Reshaping a nanobody against a Bacillota zinc finger protein

The nanobody covers a patch of helix, strand and loop on a zinc finger protein from Bacillota. This surface mixes hydrophobic side chains with polar groups and exposed backbone. All structures and outcomes here are computed predictions, not laboratory measurements.

Target sequence: MESKKFICIGCPKGCSLEVQHHEKKIHEISGYNCKIGLKYAETEFTEPKRTITTTVKLKSGLLPFVPVKTRDPVNKEKMFEVMNVIRKLEIESPVKVGDIVVSNIAGTGVDLVCTRNIKRVS

Starting nanobody: QVQLQESGGGLVQAGGSLRLSCAASGSSVRRNQVTWYRQAPGKQREWVATMLPSGQTLYASSVEGRFTLSRDNAKNTVYLQMNSLKPEDTAVYYCNLYENYEDYWGQGTQVTVSS

Modelled complex:
Amino acid sequence: MESKKFICIGCPKGCSLEVQHHEKKIHEISGYNCKIGLKYAETEFTEPKRTITTTVKLKSGLLPFVPVKTRDPVNKEKMFEVMNVIRKLEIESPVKVGDIVVSNIAGTGVDLVCTRNIKRVS
Amino acid sequence: QVQLQESGGGLVQAGGSLRLSCAASGSSVRRNQVTWYRQAPGKQREWVATMLPSGQTLYASSVEGRFTLSRDNAKNTVYLQMNSLKPEDTAVYYCNLYENYEDYWGQGTQVTVSS
Repeated sequence: MESKKFICIGCPKGCSLEVQHHEKKIHEISGYNCKIGLKYAETEFTEPKRTITTTVKLKSGLLPFVPVKTRDPVNKEKMFEVMNVIRKLEIESPVKVGDIVVSNIAGTGVDLVCTRNIKRVS
Repeated sequence: QVQLQESGGGLVQAGGSLRLSCAASGSSVRRNQVTWYRQAPGKQREWVATMLPSGQTLYASSVEGRFTLSRDNAKNTVYLQMNSLKPEDTAVYYCNLYENYEDYWGQGTQVTVSS
């Protein structure tokens, strides 16, 4: 029986949450004061997700990199693979906000999109 | 009506090679992202490799260095060269083409790698 601790971000009190588990099965969740804290602990333990915001190399742009983000949060377990893909990307200018850089990046079901308009130098 | 036809699967011993083909009709492999996925029995579908319209290729870490994508625009076909095959590469391999926010899938081709 293992324990994993979280700080709830669902309210200003920042409740200290504890999840009792065996491997990936939840046996008990404690430390919450409301349904928001309970749900946060369940979601964070079972399927933690994160939005990735970073930059990608841009060829012939007025700026050498373009800011990008995942359109939605991706599984935390996939973050290494997603970052490995992003690190290797190089795209062509011009780009516009919302342009899809890679559809379904690393099989996450989530697109990587540009967050800034950048014009071509030449 | 976009259609994809995978071919080239089969039985091969570990360490062997296969080349898969994804022939498209009704859409262009040059203009659209084409992706290979695989699914082993009882497992979730797994991303393998992606060909971007620019020609840049992206690989899952489990296959990088062993698998190579290429594209023949005249034949409207994307190839997946699979070298140094391992038993864990055994799966049905699916080709996917993404166009105008729609995913198009082939029927899949079986790859079996014996130890």

Numbering runs sequentially along each chain and follows no antibody scheme. Residues belong to the binder unless marked as the target's. The starting design is the first running best, and each variant is built from and compared with the running best.

1. Would swapping the running best for L52I/N100R/E102R improve predicted binding? L52 in CDR2 rests on target V102, while N100 and E102 in CDR3 make no lasting contact.

Result: Yes, an improvement, and all three changes carry forward. I52 brushes target L89, V101 and V102, and neither arginine finds a steady partner. Isoleucine may suit this hydrophobic patch, but the added positive charge could also matter.

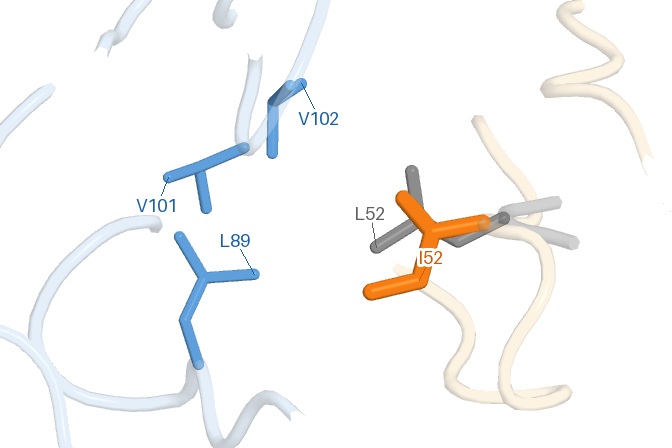
L52I beside target L89, V101 and V102, with the old side chain gray, the new one orange and target residues blue. Here and below, any dashes link polar atoms that lie close in one sampled model; some don't hold up in repeat predictions, and the text doesn't count them.

2. Does I52F/Q56K/Y98L do anything to predicted binding? I52 grazes the hydrophobic patch. Q56 in CDR2 hydrogen-bonds to the backbone of target K88 and E90 and leans on target L89. Y98 in CDR3 lies against target S103.

Result: Yes, it weakens it greatly. No reliable binding arrangement emerges. Lysine cannot both donate and accept hydrogen bonds as glutamine does, which is one possible cause among the three changes.

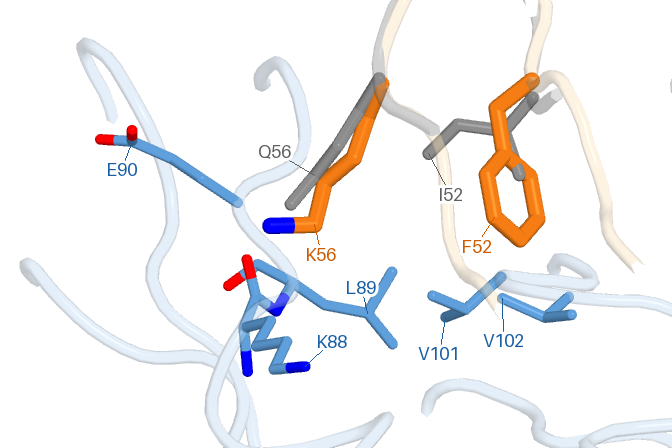
I52F and Q56K overlaid on the earlier pose, near target K88, L89, E90 and V102.

3. Up, down or flat: predicted binding after S54Y/Q56L/Y101F? S54 in CDR2 skims target E90, Q56 holds the target backbone, and Y101 in CDR3 just reaches target I100.

Result: Down, sharply. The binder's placement becomes uncertain. Leucine has no amide to bond with the backbone, though the bulky tyrosine at 54 or the lost hydroxyl at 101 may share the blame.

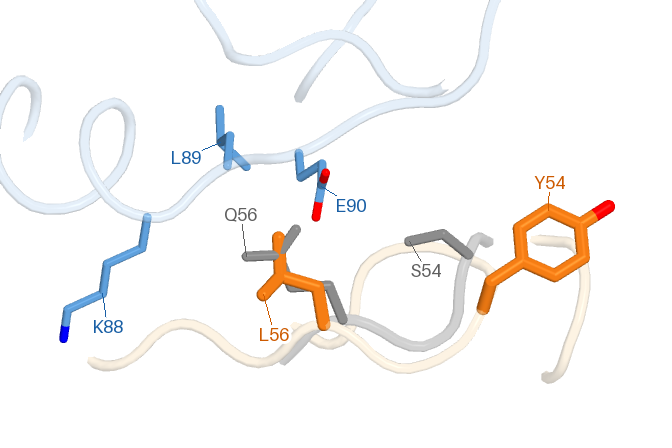
Q56L and S54Y near target K88, L89 and E90.

4. Would L58A/Y98V strengthen the modelled grip? L58 in CDR2 sits against target V85 and L89, and Y98 against target S103.

Result: No, it weakens the grip considerably. A58 reaches only target V85, while V98 still meets target S103. Q56 loses its bond to target K88, though it gains packing on target E90, as Q33 does on target V102. The smaller side chains probably leave the interface underfilled.

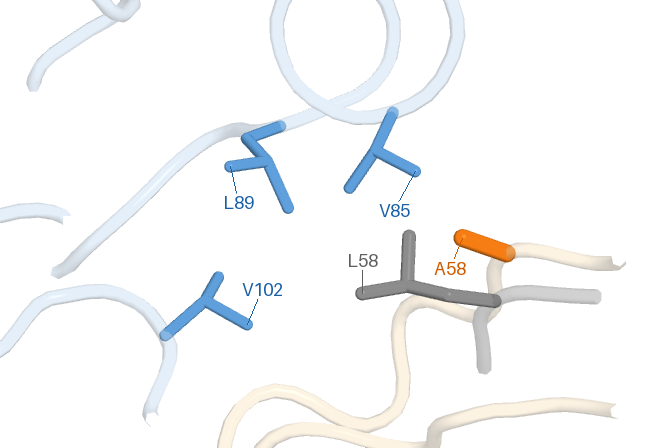
L58A beside target V85, L89 and V102.

5. How does predicted binding fare with I52T/S54R? I52 lightly touches target L89, V101 and V102, and S54 skims target E90.

Result: Severely impaired binding. There is no dependable structure to inspect. Threonine may be too polar for the patch, or arginine too large for its position, despite the glutamate nearby.

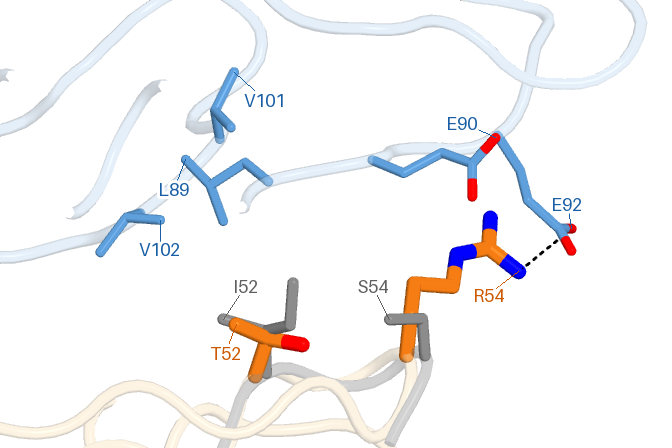
S54R and I52T near target L89, E90, E92, V101 and V102.

6. Would moving to Y98F/D103N improve predicted binding? Y98 contacts target S103, and D103 in CDR3 has no steady partner.

Result: Yes, an improvement, and both changes are kept. F98 covers target I100 as well as target S103, while N103 stays unengaged. A ring without its hydroxyl plausibly sits better against isoleucine, although removing a negative charge may contribute too.

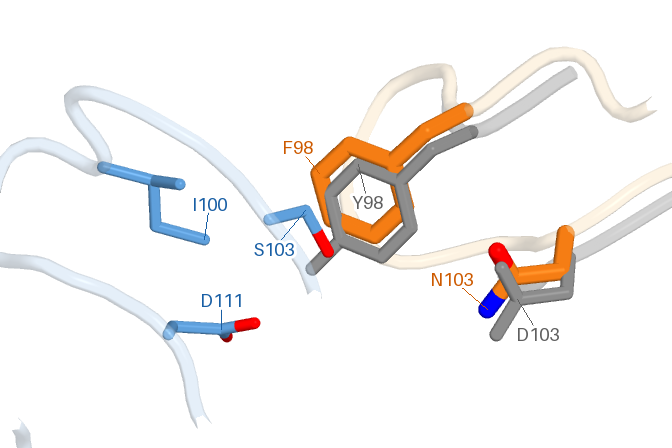
Y98F and D103N with target I100, S103 and D111.

7. Does T57P affect predicted binding at all? T57 lies in CDR2 between Q56 and L58 and has no persistent contact with the target.

Result: Yes, it strengthens it, and proline joins the running best. P57 has no steady contact either, so contacts do not explain the gain. Proline restricts the backbone and may hold its neighbors in a useful position.

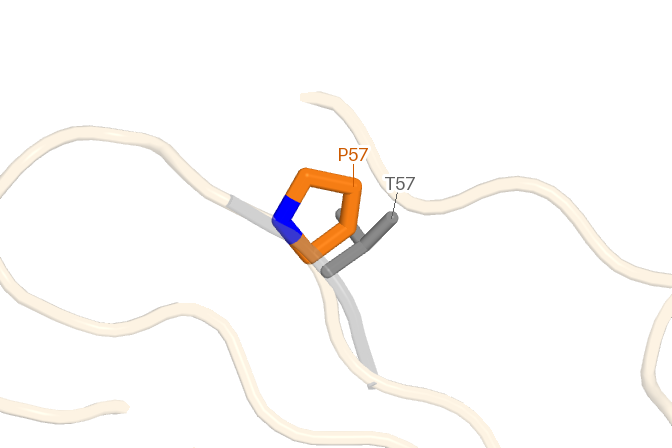
T57P, with no target residue close enough to draw.

8. Is predicted binding up, down or flat after Y101H? In the running best, Y101 rests against target I100.

Result: Flat, so tyrosine stays. H101 only grazes target I100. The looser contact costs little, suggesting that this position is a minor support.

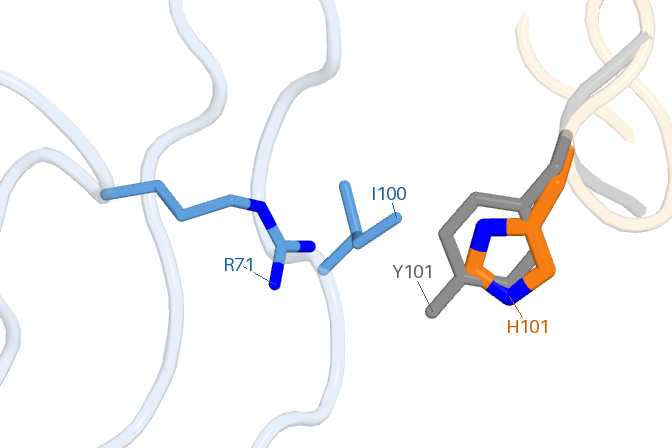
Y101H near target R71 and I100.

9. Would I52V tighten the predicted hold on the target? I52 now brushes target L89, E90, I91, V101 and V102.

Result: No, it loosens the hold. V52 keeps only a faint touch on target V102. Valine is branched like isoleucine but one carbon shorter, so reach appears to matter even when the contacts are light.

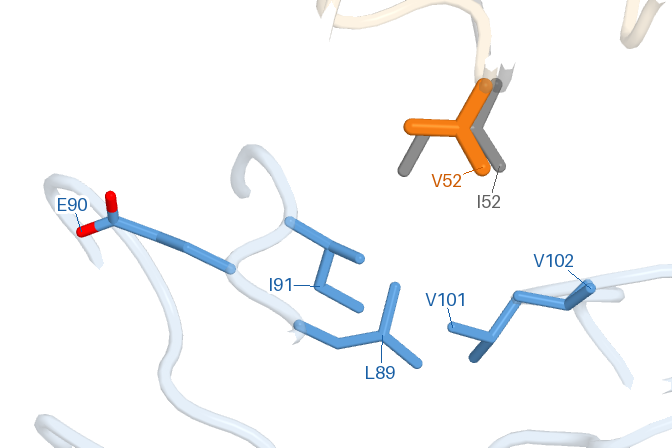
I52V with target L89, E90, I91, V101 and V102.

10. What is the predicted outcome of Q56N/L58Y? Q56 bonds to the backbone of target K88 and E90 and touches target L89. L58 covers target V85 and L89.

Result: Greatly impaired binding. N56 retains only the bond to target K88, though S54 picks up the backbone of target E90. Y58 adds target V102 to its contacts, but framework W47 loses target V85. Asparagine may be too short, or tyrosine may crowd its neighbors.

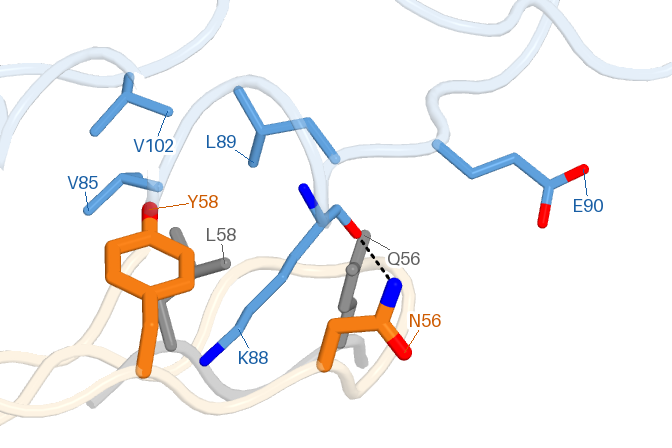
L58Y and Q56N among target V85, K88, L89, E90 and V102.

11. Would trading the running best for F98I improve predicted binding? F98 lies across target I100 and S103.

Result: No, a setback. I98 loses target I100 and scarcely meets target S103, and a hydrogen bond gained between framework S61 and target E81 does not compensate. Hydrophobicity alone seems insufficient here without the ring's breadth.

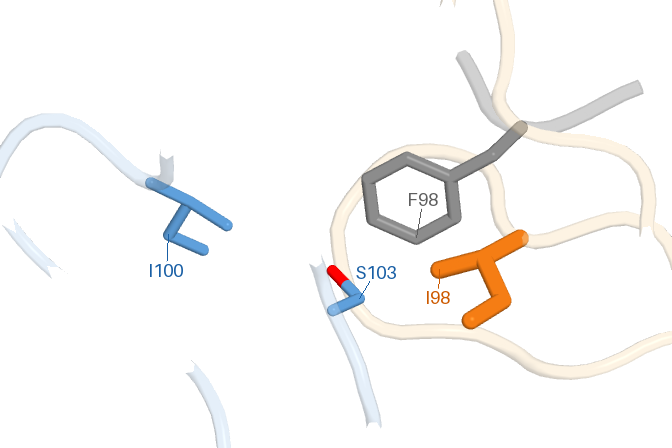
F98I beside target I100 and S103.

12. Does I52L/F98Y, which restores two starting residues, alter predicted binding? I52 grazes the patch around target V102, and F98 covers target I100 and S103.

Result: Yes, it weakens it. L52 contacts only target V102 and Y98 only target S103, while S61 again bonds to target E81. Broader coverage by isoleucine and phenylalanine may explain the difference, but their shares cannot be separated.

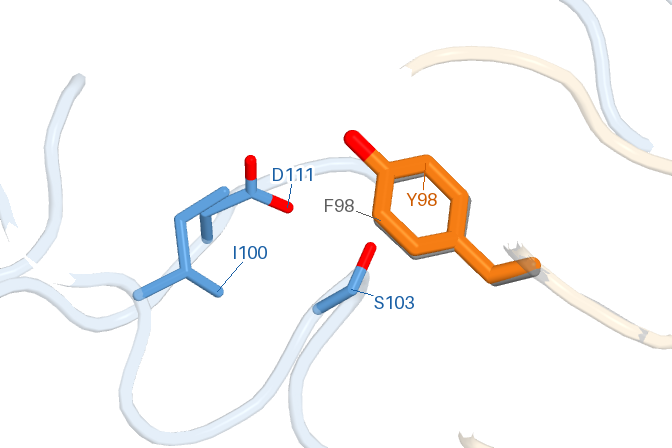
F98Y near target I100, S103 and D111, with the old binder overlaid on the new pose.

13. Up, down or flat: modelled binding after Q33A/L58M? Q33 in CDR1 presses against target S103 and hydrogen-bonds to its backbone. L58 rests on target V85 and L89.

Result: Down, steeply. The complex cannot be modelled with confidence. Alanine cannot supply the side-chain hydrogen bond, and flexible methionine may fit less snugly than leucine.

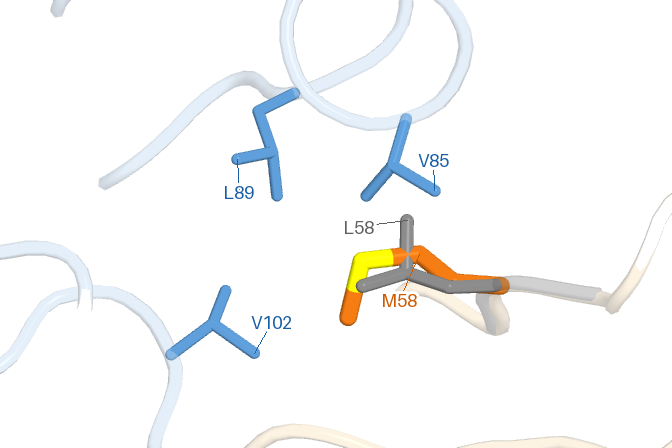
L58M overlaid on the earlier pose, beside target V85, L89 and V102.

14. Would Q33Y/F98N strengthen the predicted grip? Both Q33 and F98 contact target S103, with Q33 bonding to its backbone and F98 extending to target I100.

Result: No, it weakens the grip drastically. No trustworthy pose remains. Tyrosine may be too bulky to replace the glutamine, and asparagine offers little hydrophobic surface to target I100.

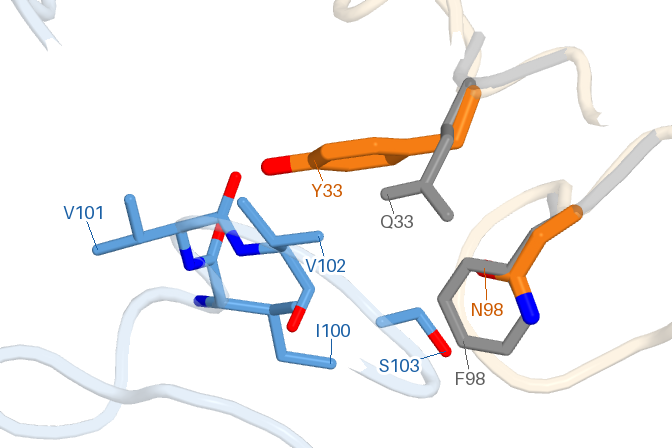
Q33Y and F98N overlaid on the earlier pose, near target I100, V101, V102 and S103.

15. How is Q33E/L58M/Y101F expected to affect binding? Q33 bonds to the backbone of target S103, L58 covers target V85 and L89, and Y101 leans on target I100.

Result: Heavily impaired binding, with the binder's position unresolved. Glutamate matches glutamine's size but adds charge and lacks its hydrogen-bond donor. L58M also appears in variant 13, however, so position 33 cannot be singled out.

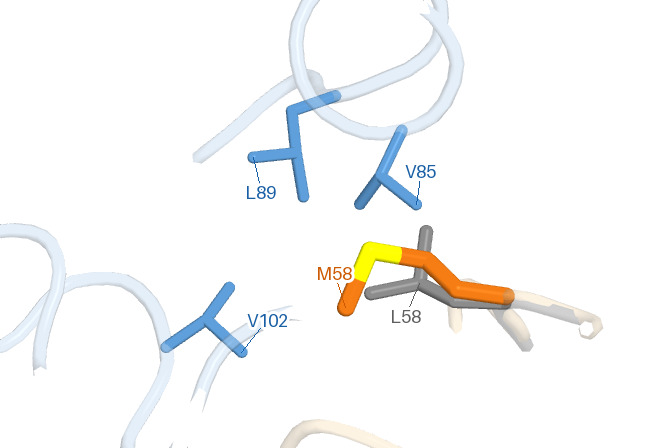
L58M laid onto the earlier pose, with target V85, L89 and V102.

16. Would adopting I52Y/S54G/Q56Y improve predicted binding? I52 brushes the patch around target V102, S54 skims target E90 and E92, and Q56 bonds to the backbone of target K88 and E90.

Result: No, a large setback. The binder shifts. Y52 meets target V85 and V102 and bonds to the backbone of target A106, Y56 lies on target N84, V85 and K88, and G54 has no steady contact. L58 moves from target V85 and L89 to target A106, W47 loses target V85, and Y101 bonds to target D99. The large rings probably force a poorer fit despite these new contacts.

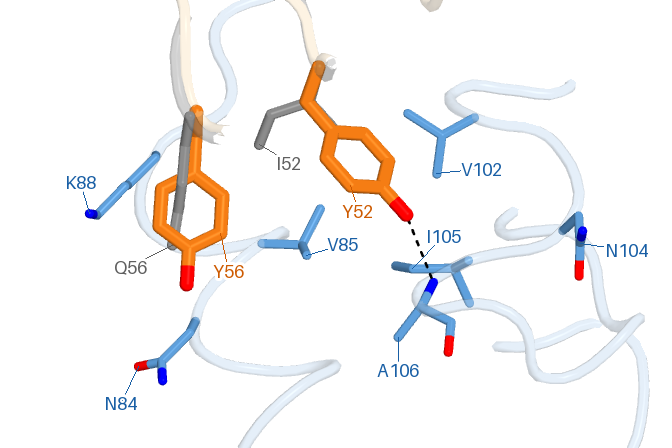
I52Y and Q56Y near target N84, V85, K88, V102 and A106, with the old binder overlaid on the new pose.

The best design overall is variant 7, carrying L52I/T57P/Y98F/N100R/E102R/D103N. It is predicted to bind far better than the start, with a confidently modelled interface.

Final sequence: QVQLQESGGGLVQAGGSLRLSCAASGSSVRRNQVTWYRQAPGKQREWVATMIPSGQPLYASSVEGRFTLSRDNAKNTVYLQMNSLKPEDTAVYYCNLFERYRNYWGQGTQVTVSS

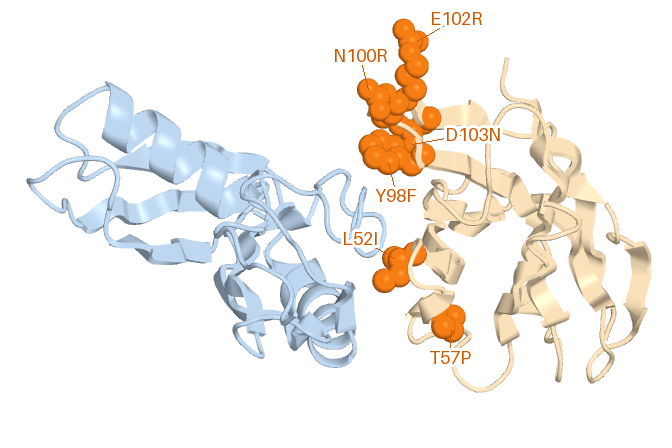
The final complex, with the target pale blue, the binder pale orange and side chains that differ from the start as orange spheres.

The predictions favor glutamines at 33 and 56, bonding to the target backbone at S103 and at K88 and E90, and leucine at 58 over target V85 and L89. Every variant replacing one of these fares much worse, though always alongside other changes. The framework also contributes, untested by any change: Y37 bonds to target N104, W47 covers target V85, A106 and G107, and E64 forms a salt bridge with target K88.

Around this core, the predictions favor isoleucine at 52, proline at 57 and phenylalanine at 98, while 101 accepts tyrosine or histidine. They argue against shortening 52 or removing the ring at 98 and, less conclusively, against putting large aromatic side chains into CDR2.